Side-chain replacements in a nanobody designed against a Bacillota virulence factor

The target is a virulence factor from Bacillota, or possibly one domain of it: MDSLESKKALNFDLNDSLLKKYYPSKNYKKGWSDLKKYFINNGFKHRQYSGYVSLYPISMAEVVQIIKKLSSNYTWLKYCVKEFDVTIVSDEYSMKSYIQPVDVFD

The starting binder is a nanobody: QWQLVESGGGLVQAGGSLRLSCTASGFTSSIRHAGWYRQTAGNEREWVAFIQSDGATTYADSVKGRFTISRDNAKNTVYLQMNSLKPEDTAVYYCAANTRSSPPFSWGQGTPVTVSS

Backbone model:
């Protein structure tokens, strides 16, 4: 099966009502920061909202093992996940230099 | 259980150089992917560089051209050569690595680096 190493993007969404119910403390929104810390510590970079991208090419098999470890660490997570998707991504290029004026010094 | 041990941190003047080392010790098959991160007080941990099992490297923009990551597989060791150091490079530097059997990263305890102006 496809074990191609490429950058991967993670996007997930949690149900806040279920997070409030199953998270082990009253500060249930900390569940979002728990996941953020986990992915940053496992070779991902935070993008926007709940999106993360791997810092290096990684196989789907490796992603699955990272996700399984996450799930075993946070037993409340299985009840709270609405979406949890992985996307294969390629290189990013900034287009700002083609839009923004270049600074000019005398 | 295996662990990562960093060394080589310290105090250095701006423009100077340091070489950090990270060695895997204990029972382990071998380091697969490894990277260096850094963190200042009150801020999120920042990625610095990665090296893959095949030797491919990637760098954060803030360190490209100044820092070089390398590895010695025979010693199960990863290095970070830091040249042209700036006060902004002051941080605790952490090594992270995985193995084929354990893709989630293990972490070292960190080595402090201070760059004075």
């Amino acid at each position: 099966m496809d074990s191609l190493e490429s950058k991967k993007a993670l996007n997930f969404d949690l149900n806040d009502s279920l997070l409030k119910k199953y998270y082990p403390s009253k500060n249930y929104k900390k569940g979002w920061s728990d996941l953020k810390k986990y992915f940053i510590n496992n070779g991902f970079k935070h993008r926007q909202y709940s999106g993360y991208v791997s810092l290096y090419p990684i196989s789907m098999a490796e992603v699955v093992q990272i996700i399984k470890k996450l799930s075993s660490n946070y037993t409340w997570l299985k009840y709270c996940v609405k979406e949890f998707d992985v996307t294969i991504v390629s290189d990013e290029y900034s287009m700002k230099s083609y839009i923004q004026p270049v600074d000019v010094f005398d | 259980q295996w662990q990562l041990v960093e060394s080589g941190g310290g105090l250095v003047q701006a423009g100077g150089s340091l070489r950090l080392s990270c060695t895997a010790s204990g029972f382990t098959s071998s380091i697969r992917h490894a990277g260096w991160y850094r963190q200042t007080a009150g801020n999120e941990r920042e990625w610095v560089a990665f090296i893959q099992s095949d030797g491919a490297t990637t760098y954060a923009d803030s360190v490209k051209g100044r820092f070089t990551i390398s590895r010695d597989n025979a010693k199960n060791t990863v290095y970070l050569q830091m040249n042209s150091l700036k006060p902004e490079d002051t941080a605790v530097y952490y090594c992270a690595a995985n193995t084929r059997s354990s893709p989630p990263f293990s972490w070292g305890q960190g080595t402090p680096v201070t760059v004075s102006s």

All structures and binding outcomes described here are computed predictions, with no experimental measurement behind them.

The first variant is Phe105Ala, in the binder's CDR3 (residues are numbered sequentially along each chain). Phe105 lies against target Asn42, Gly43 and Tyr56, and its backbone hydrogen-bonds to Asn42. Carrying this replacement, the binder is predicted to be severely impaired relative to the starting design. It has no reliably defined position on the target, which suggests that a methyl group cannot stand in for the ring.

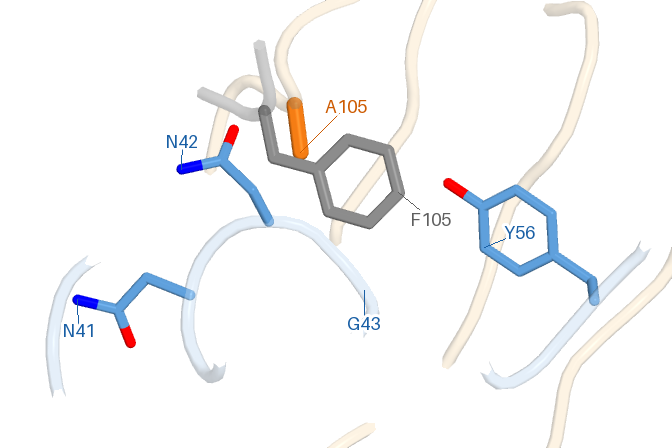
Phe105Ala, with the old side chain gray, the new one orange, and target Asn41, Asn42, Gly43 and Tyr56 blue. The close-ups each come from a single predicted structure, whose polar contacts are dashed; some don't hold up in repeat predictions, and the text doesn't count them.

Arg32Leu, in CDR1, replaces an arginine that forms salt bridges with target Glu5 and Glu62. Predicted affinity is roughly maintained, and arginine stays. Leucine only grazes Glu62, so the salt bridges may bring little net gain here, as is common when charges must shed water to pair.

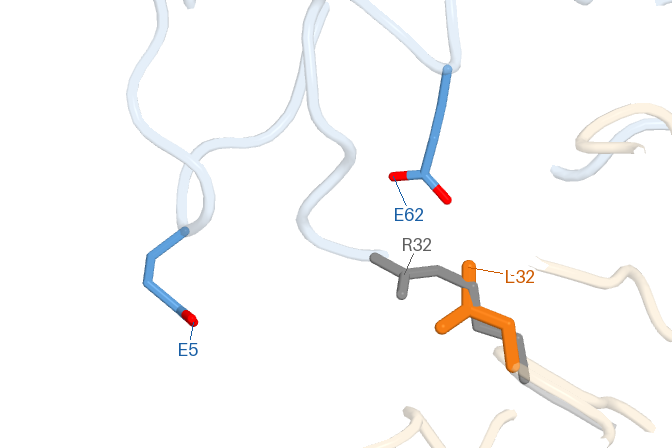
Arg32Leu beside target Glu5 and Glu62.

Phe105Tyr adds a hydroxyl to the CDR3 ring that rests on target Asn42, Gly43 and Tyr56. This variant is expected to bind less well than the best design so far. Its placement is uncertain, but the hydroxyl may lack room or a hydrogen-bonding partner.

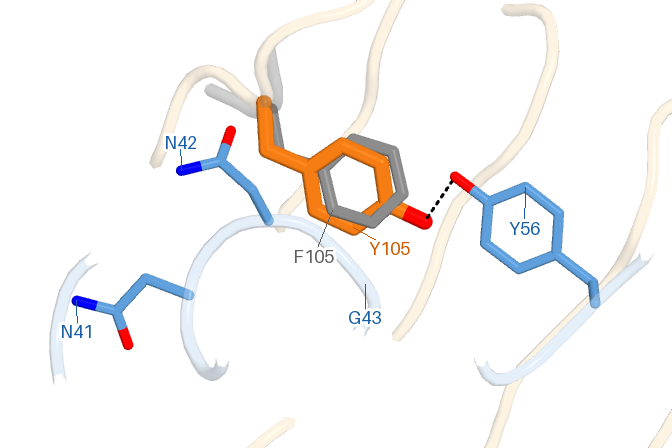
Phe105Tyr with target Asn41, Asn42, Gly43 and Tyr56.

Pro103Arg replaces a CDR3 proline that sits against target Glu62 and Gln65. The result is likely a far poorer binder than the best design so far. No dependable binding arrangement emerges, despite the prospect of pairing with Glu62. Proline's compact shape or its restraint on the loop may matter more than complementary charge.

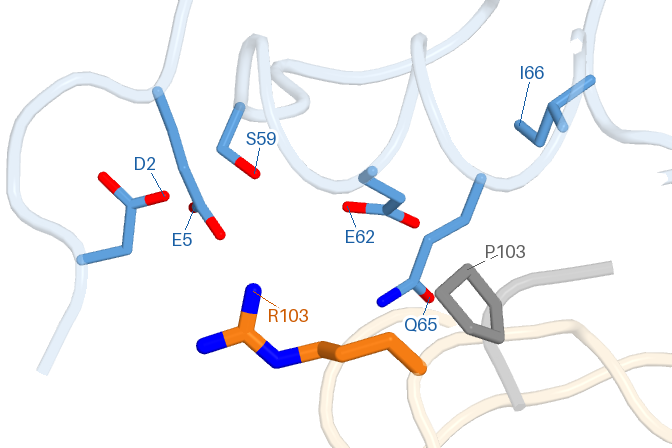
Pro103Arg amid target residues including Glu5, Glu62, Gln65 and Ile66.

Gln52Arg puts a positive charge in CDR2, where glutamine contacts target Tyr56 and Pro57. Computed affinity falls relative to the best design so far. Arginine forms a salt bridge with target Glu5 but gives up the original packing, apparently an unfavorable trade.

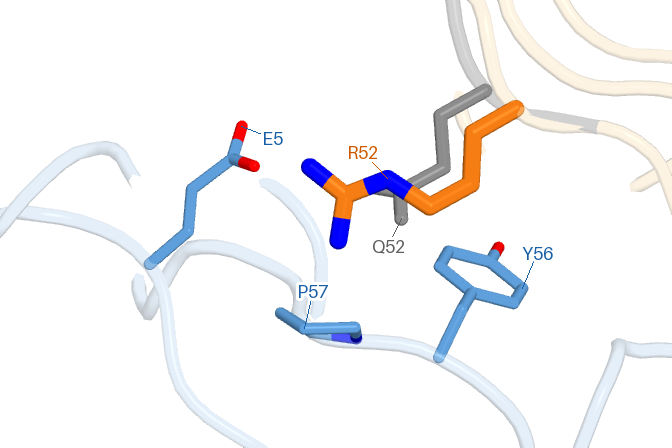
Gln52Arg with target Glu5, Tyr56 and Pro57.

Phe105Ser substitutes a small polar side chain for the CDR3 ring covering target Asn42, Gly43 and Tyr56. Modelled affinity is sharply decreased. The variant cannot be placed with confidence, and serine probably offers too little nonpolar surface for this patch.

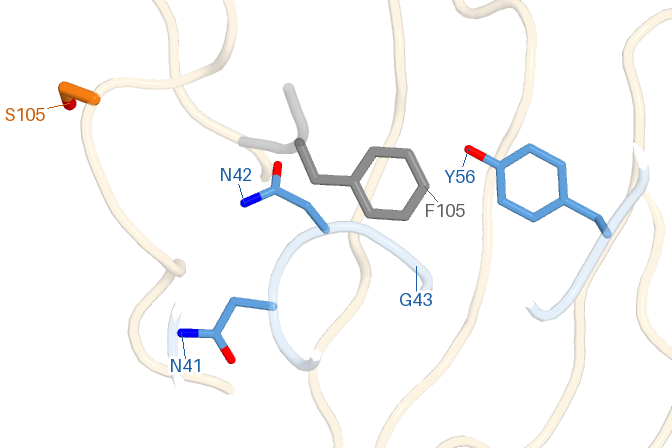
Phe105Ser laid onto the earlier design's pose, with target Asn41, Asn42, Gly43 and Tyr56.

Phe105Gly removes that side chain altogether from its seat on target Asn42, Gly43 and Tyr56. With glycine here, the binder is greatly impaired in predicted binding. No trustworthy complex results. Glycine could in principle keep the backbone hydrogen bond, so lost packing and a looser loop are the likelier causes.

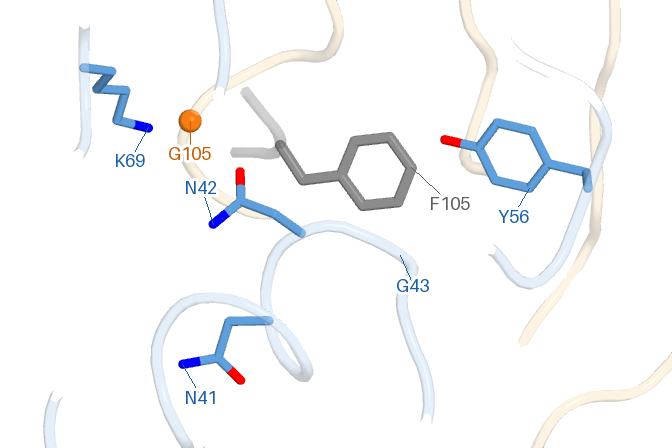
Phe105Gly with target Asn41, Asn42, Gly43, Tyr56 and Lys69.

Ser101Arg alters a CDR3 residue that only brushes target Gln65. Computed affinity is essentially maintained, and the replacement is not carried forward. Arginine makes the same marginal contact, suggesting that this position lies at the rim of the interface, with room to spare.

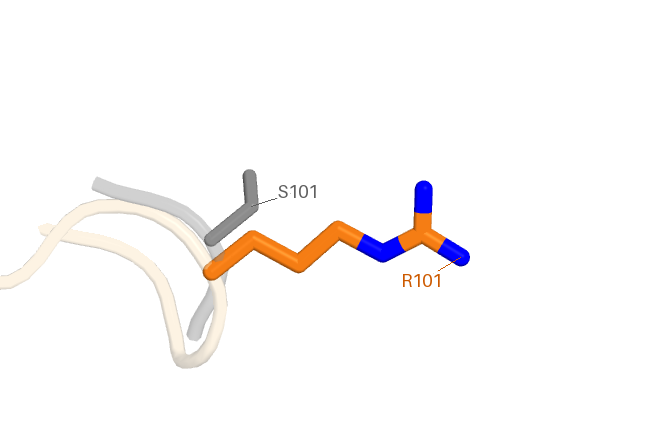
Ser101Arg, with no target residue near enough to be drawn.

Asn98Trp enlarges a CDR3 residue in faint contact with target Tyr56 and Glu62. This variant is predicted to bind much worse than the best design so far. Its position on the target is unresolved. The indole may crowd the interface or distort the loop, since a light contact need not mean that space is free.

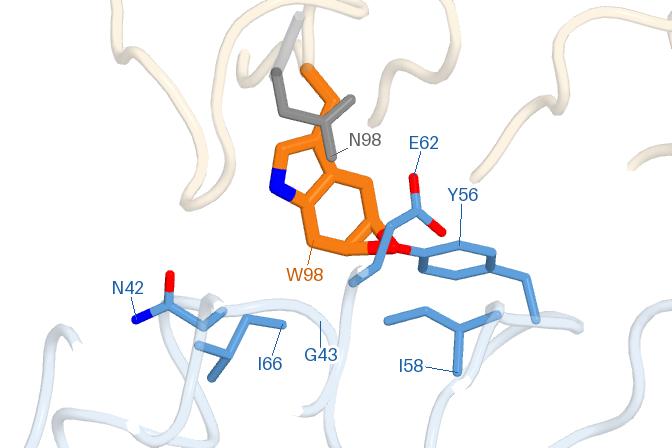
Asn98Trp among target residues including Tyr56, Ile58, Glu62 and Ile66.

Phe50Val, in CDR2, replaces a ring that meets target Gly43, Leu55 and Tyr56. The model makes it likely a better binder, and it becomes the best design so far. Valine keeps the contacts with Leu55 and Tyr56 and loses the one with Gly43. A smaller hydrophobic group may let the surfaces settle together more easily, although the contacts alone do not explain the gain.

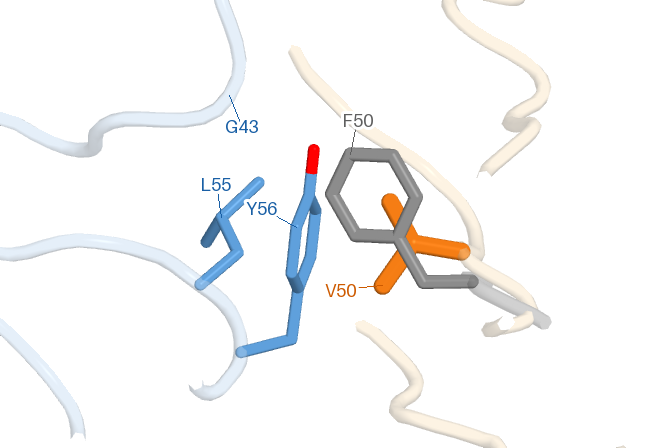
Phe50Val beside target Gly43, Leu55 and Tyr56.

Phe105Ala is now made in the design containing Val50, where the ring still lies on target Asn42, Gly43 and Tyr56. Predicted affinity falls steeply relative to the best design so far. The binder again lacks a well-defined placement, so the change in CDR2 does not appear to relieve its dependence on Phe105.

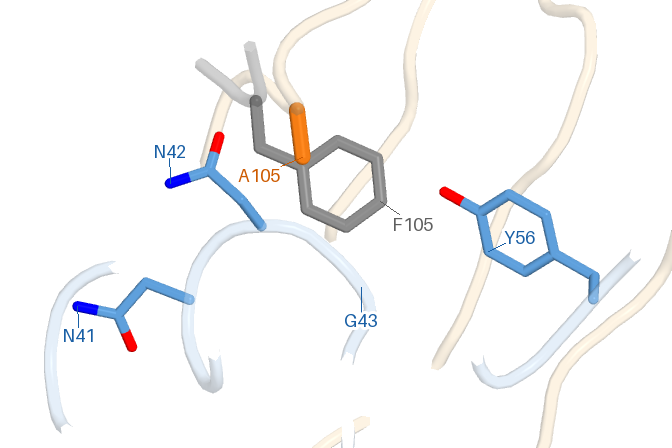
Phe105Ala with target Asn41, Asn42, Gly43 and Tyr56.

Thr58Glu introduces a negative charge at a CDR2 position that scarcely reaches target Leu55. Computed affinity is increased, making Phe50Val + Thr58Glu the best design so far. The longer, acidic side chain forms a salt bridge with target Lys7. Elsewhere, binder His33 gains a hydrogen bond to the backbone of target Pro57, and binder Arg100 gains a salt bridge with target Glu5. The benefit may come from both the new charge pair and a small adjustment of the whole interface.

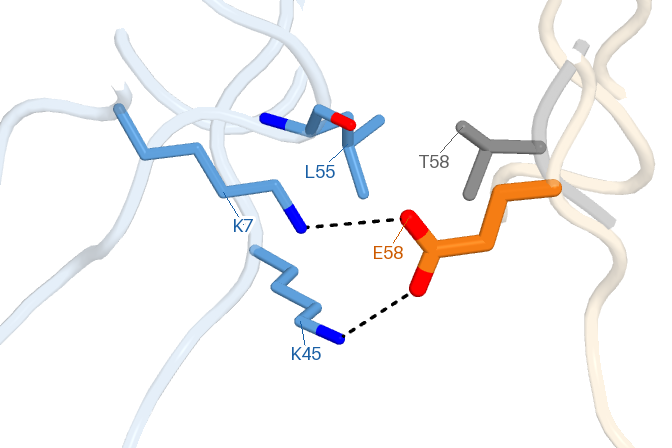
Thr58Glu with target Lys7, Lys45 and Leu55.

Glu58Ser exchanges that glutamate, paired with target Lys7, for a short neutral residue. Carrying serine, the binder is predicted to be impaired, and Glu58 is retained. Like threonine, serine only skims target Leu55, and the contacts gained by binder His33 and Arg100 disappear along with the bridge to Lys7. This reversal supports the inference that they all depend on the glutamate.

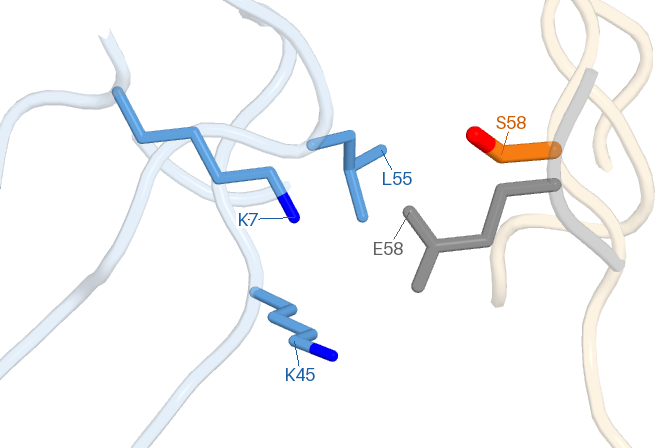
Glu58Ser with target Lys7, Lys45 and Leu55.

Pro103Phe places an aromatic ring in CDR3, where proline now nestles against target Glu62, Gln65 and Ile66. Modelled affinity is greatly worsened. Phenylalanine contacts Glu62 and Gln65 but not Ile66. Binder Arg32 also loses its packing against target Glu62, binder Val50 its contact with target Tyr56, and binder Arg100 its bridge to target Glu5. Taken with Pro103Arg, this suggests that a large residue in place of proline disturbs the binder's seating, whether charged or nonpolar.

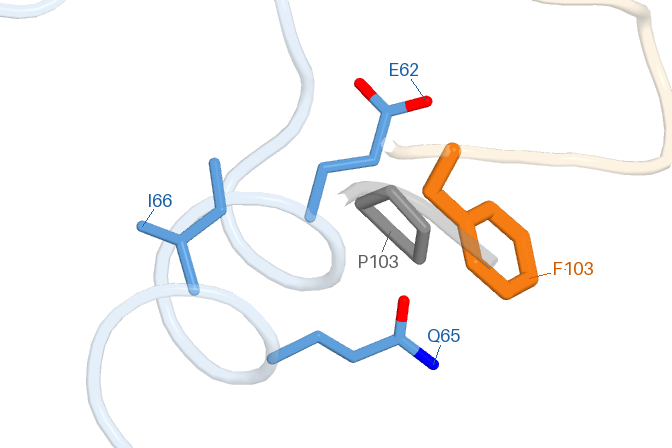
Pro103Phe beside target Glu62, Gln65 and Ile66.

Pro104Gln changes the neighboring CDR3 proline, which leans on Ile66 and Lys69 in a target helix. The variant is predicted to be on par with the best design so far and is not adopted. Glutamine keeps the Lys69 contact and hydrogen-bonds to the backbone of target Gln65, perhaps offsetting the lost packing on Ile66.

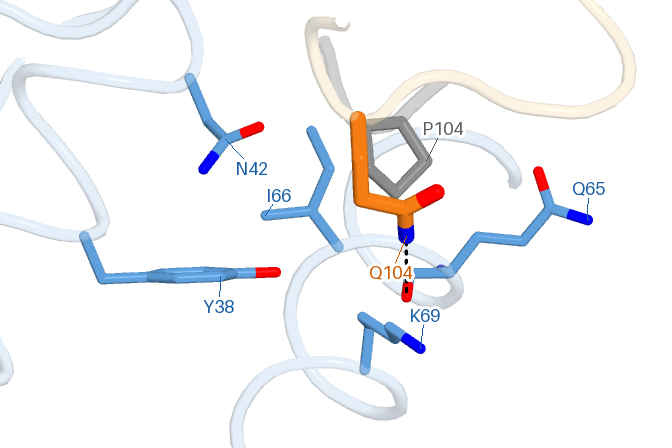
Pro104Gln with target Tyr38, Asn42, Gln65, Ile66 and Lys69.

Arg32Pro replaces the CDR1 arginine that pairs with target Glu5 and Glu62 and also lies against the latter. This variant is expected to bind far worse than the best design so far. Proline makes no lasting contact, and binder Pro103 loses its packing on target Glu62, Gln65 and Ile66. Binder Tyr37 picks up target Leu55 and binder Asn98 hydrogen-bonds to target Glu62, evidently without compensating. Because leucine is tolerated here in the starting design, proline's effect on the backbone is a likelier cause than lost charge alone.

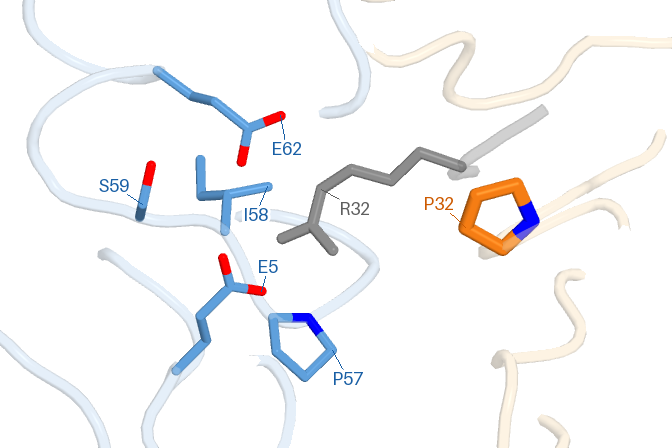
Arg32Pro with target Glu5, Pro57, Ile58, Ser59 and Glu62.

Pro104Leu puts a larger aliphatic side chain at the CDR3 position touching target Ile66 and Lys69. By prediction it is likely a better binder than the best design so far, and the replacement is kept. Leucine contacts the same residues, while binder Arg32 stops packing against target Glu62 but retains its salt bridges. The contacts offer no clear explanation, though leucine may cover Ile66 and the hydrocarbon stem of Lys69 better than proline or polar glutamine does.

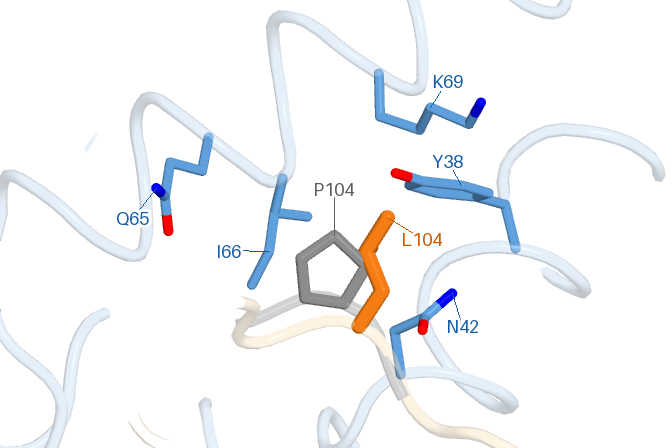
Pro104Leu with target Tyr38, Asn42, Gln65, Ile66 and Lys69.

The best design overall is Phe50Val + Thr58Glu + Pro104Leu. It is predicted to bind far better than the starting nanobody, and its interface is modelled with moderate confidence.

Its sequence is: QWQLVESGGGLVQAGGSLRLSCTASGFTSSIRHAGWYRQTAGNEREWVAVIQSDGATEYADSVKGRFTISRDNAKNTVYLQMNSLKPEDTAVYYCAANTRSSPLFSWGQGTPVTVSS

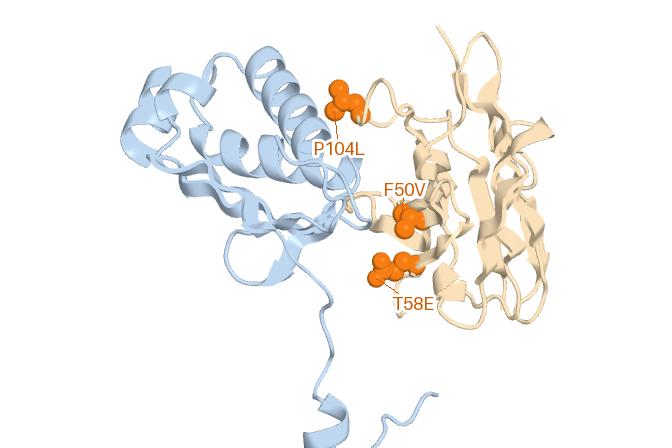
The whole final complex, with the target pale blue, the binder pale orange, and the side chains of Val50, Glu58 and Leu104 as orange spheres.

Against this target, the predictions favor closely fitted nonpolar side chains in CDR3: phenylalanine at binder position 105 over target Asn42, Gly43 and Tyr56, proline at 103 against the helix bearing Glu62, Gln65 and Ile66, and leucine at 104 against Ile66 and Lys69. In CDR2 they favor a compact hydrophobic valine at 50 on target Leu55 and Tyr56, glutamine over arginine at 52, and glutamate at 58 to pair with target Lys7. Binder His33, Glu44, Trp47 and Trp107 also contact the target, but no variant tests them.

The predictions disfavor shrinking or hydroxylating the binder's Phe105, placing bulky residues at 98 or 103, and putting proline at 32. Added positive charge brings no predicted gain at binder positions 52, 101 or 103, and a new salt bridge appears worthwhile where, as at 58, it costs little existing packing.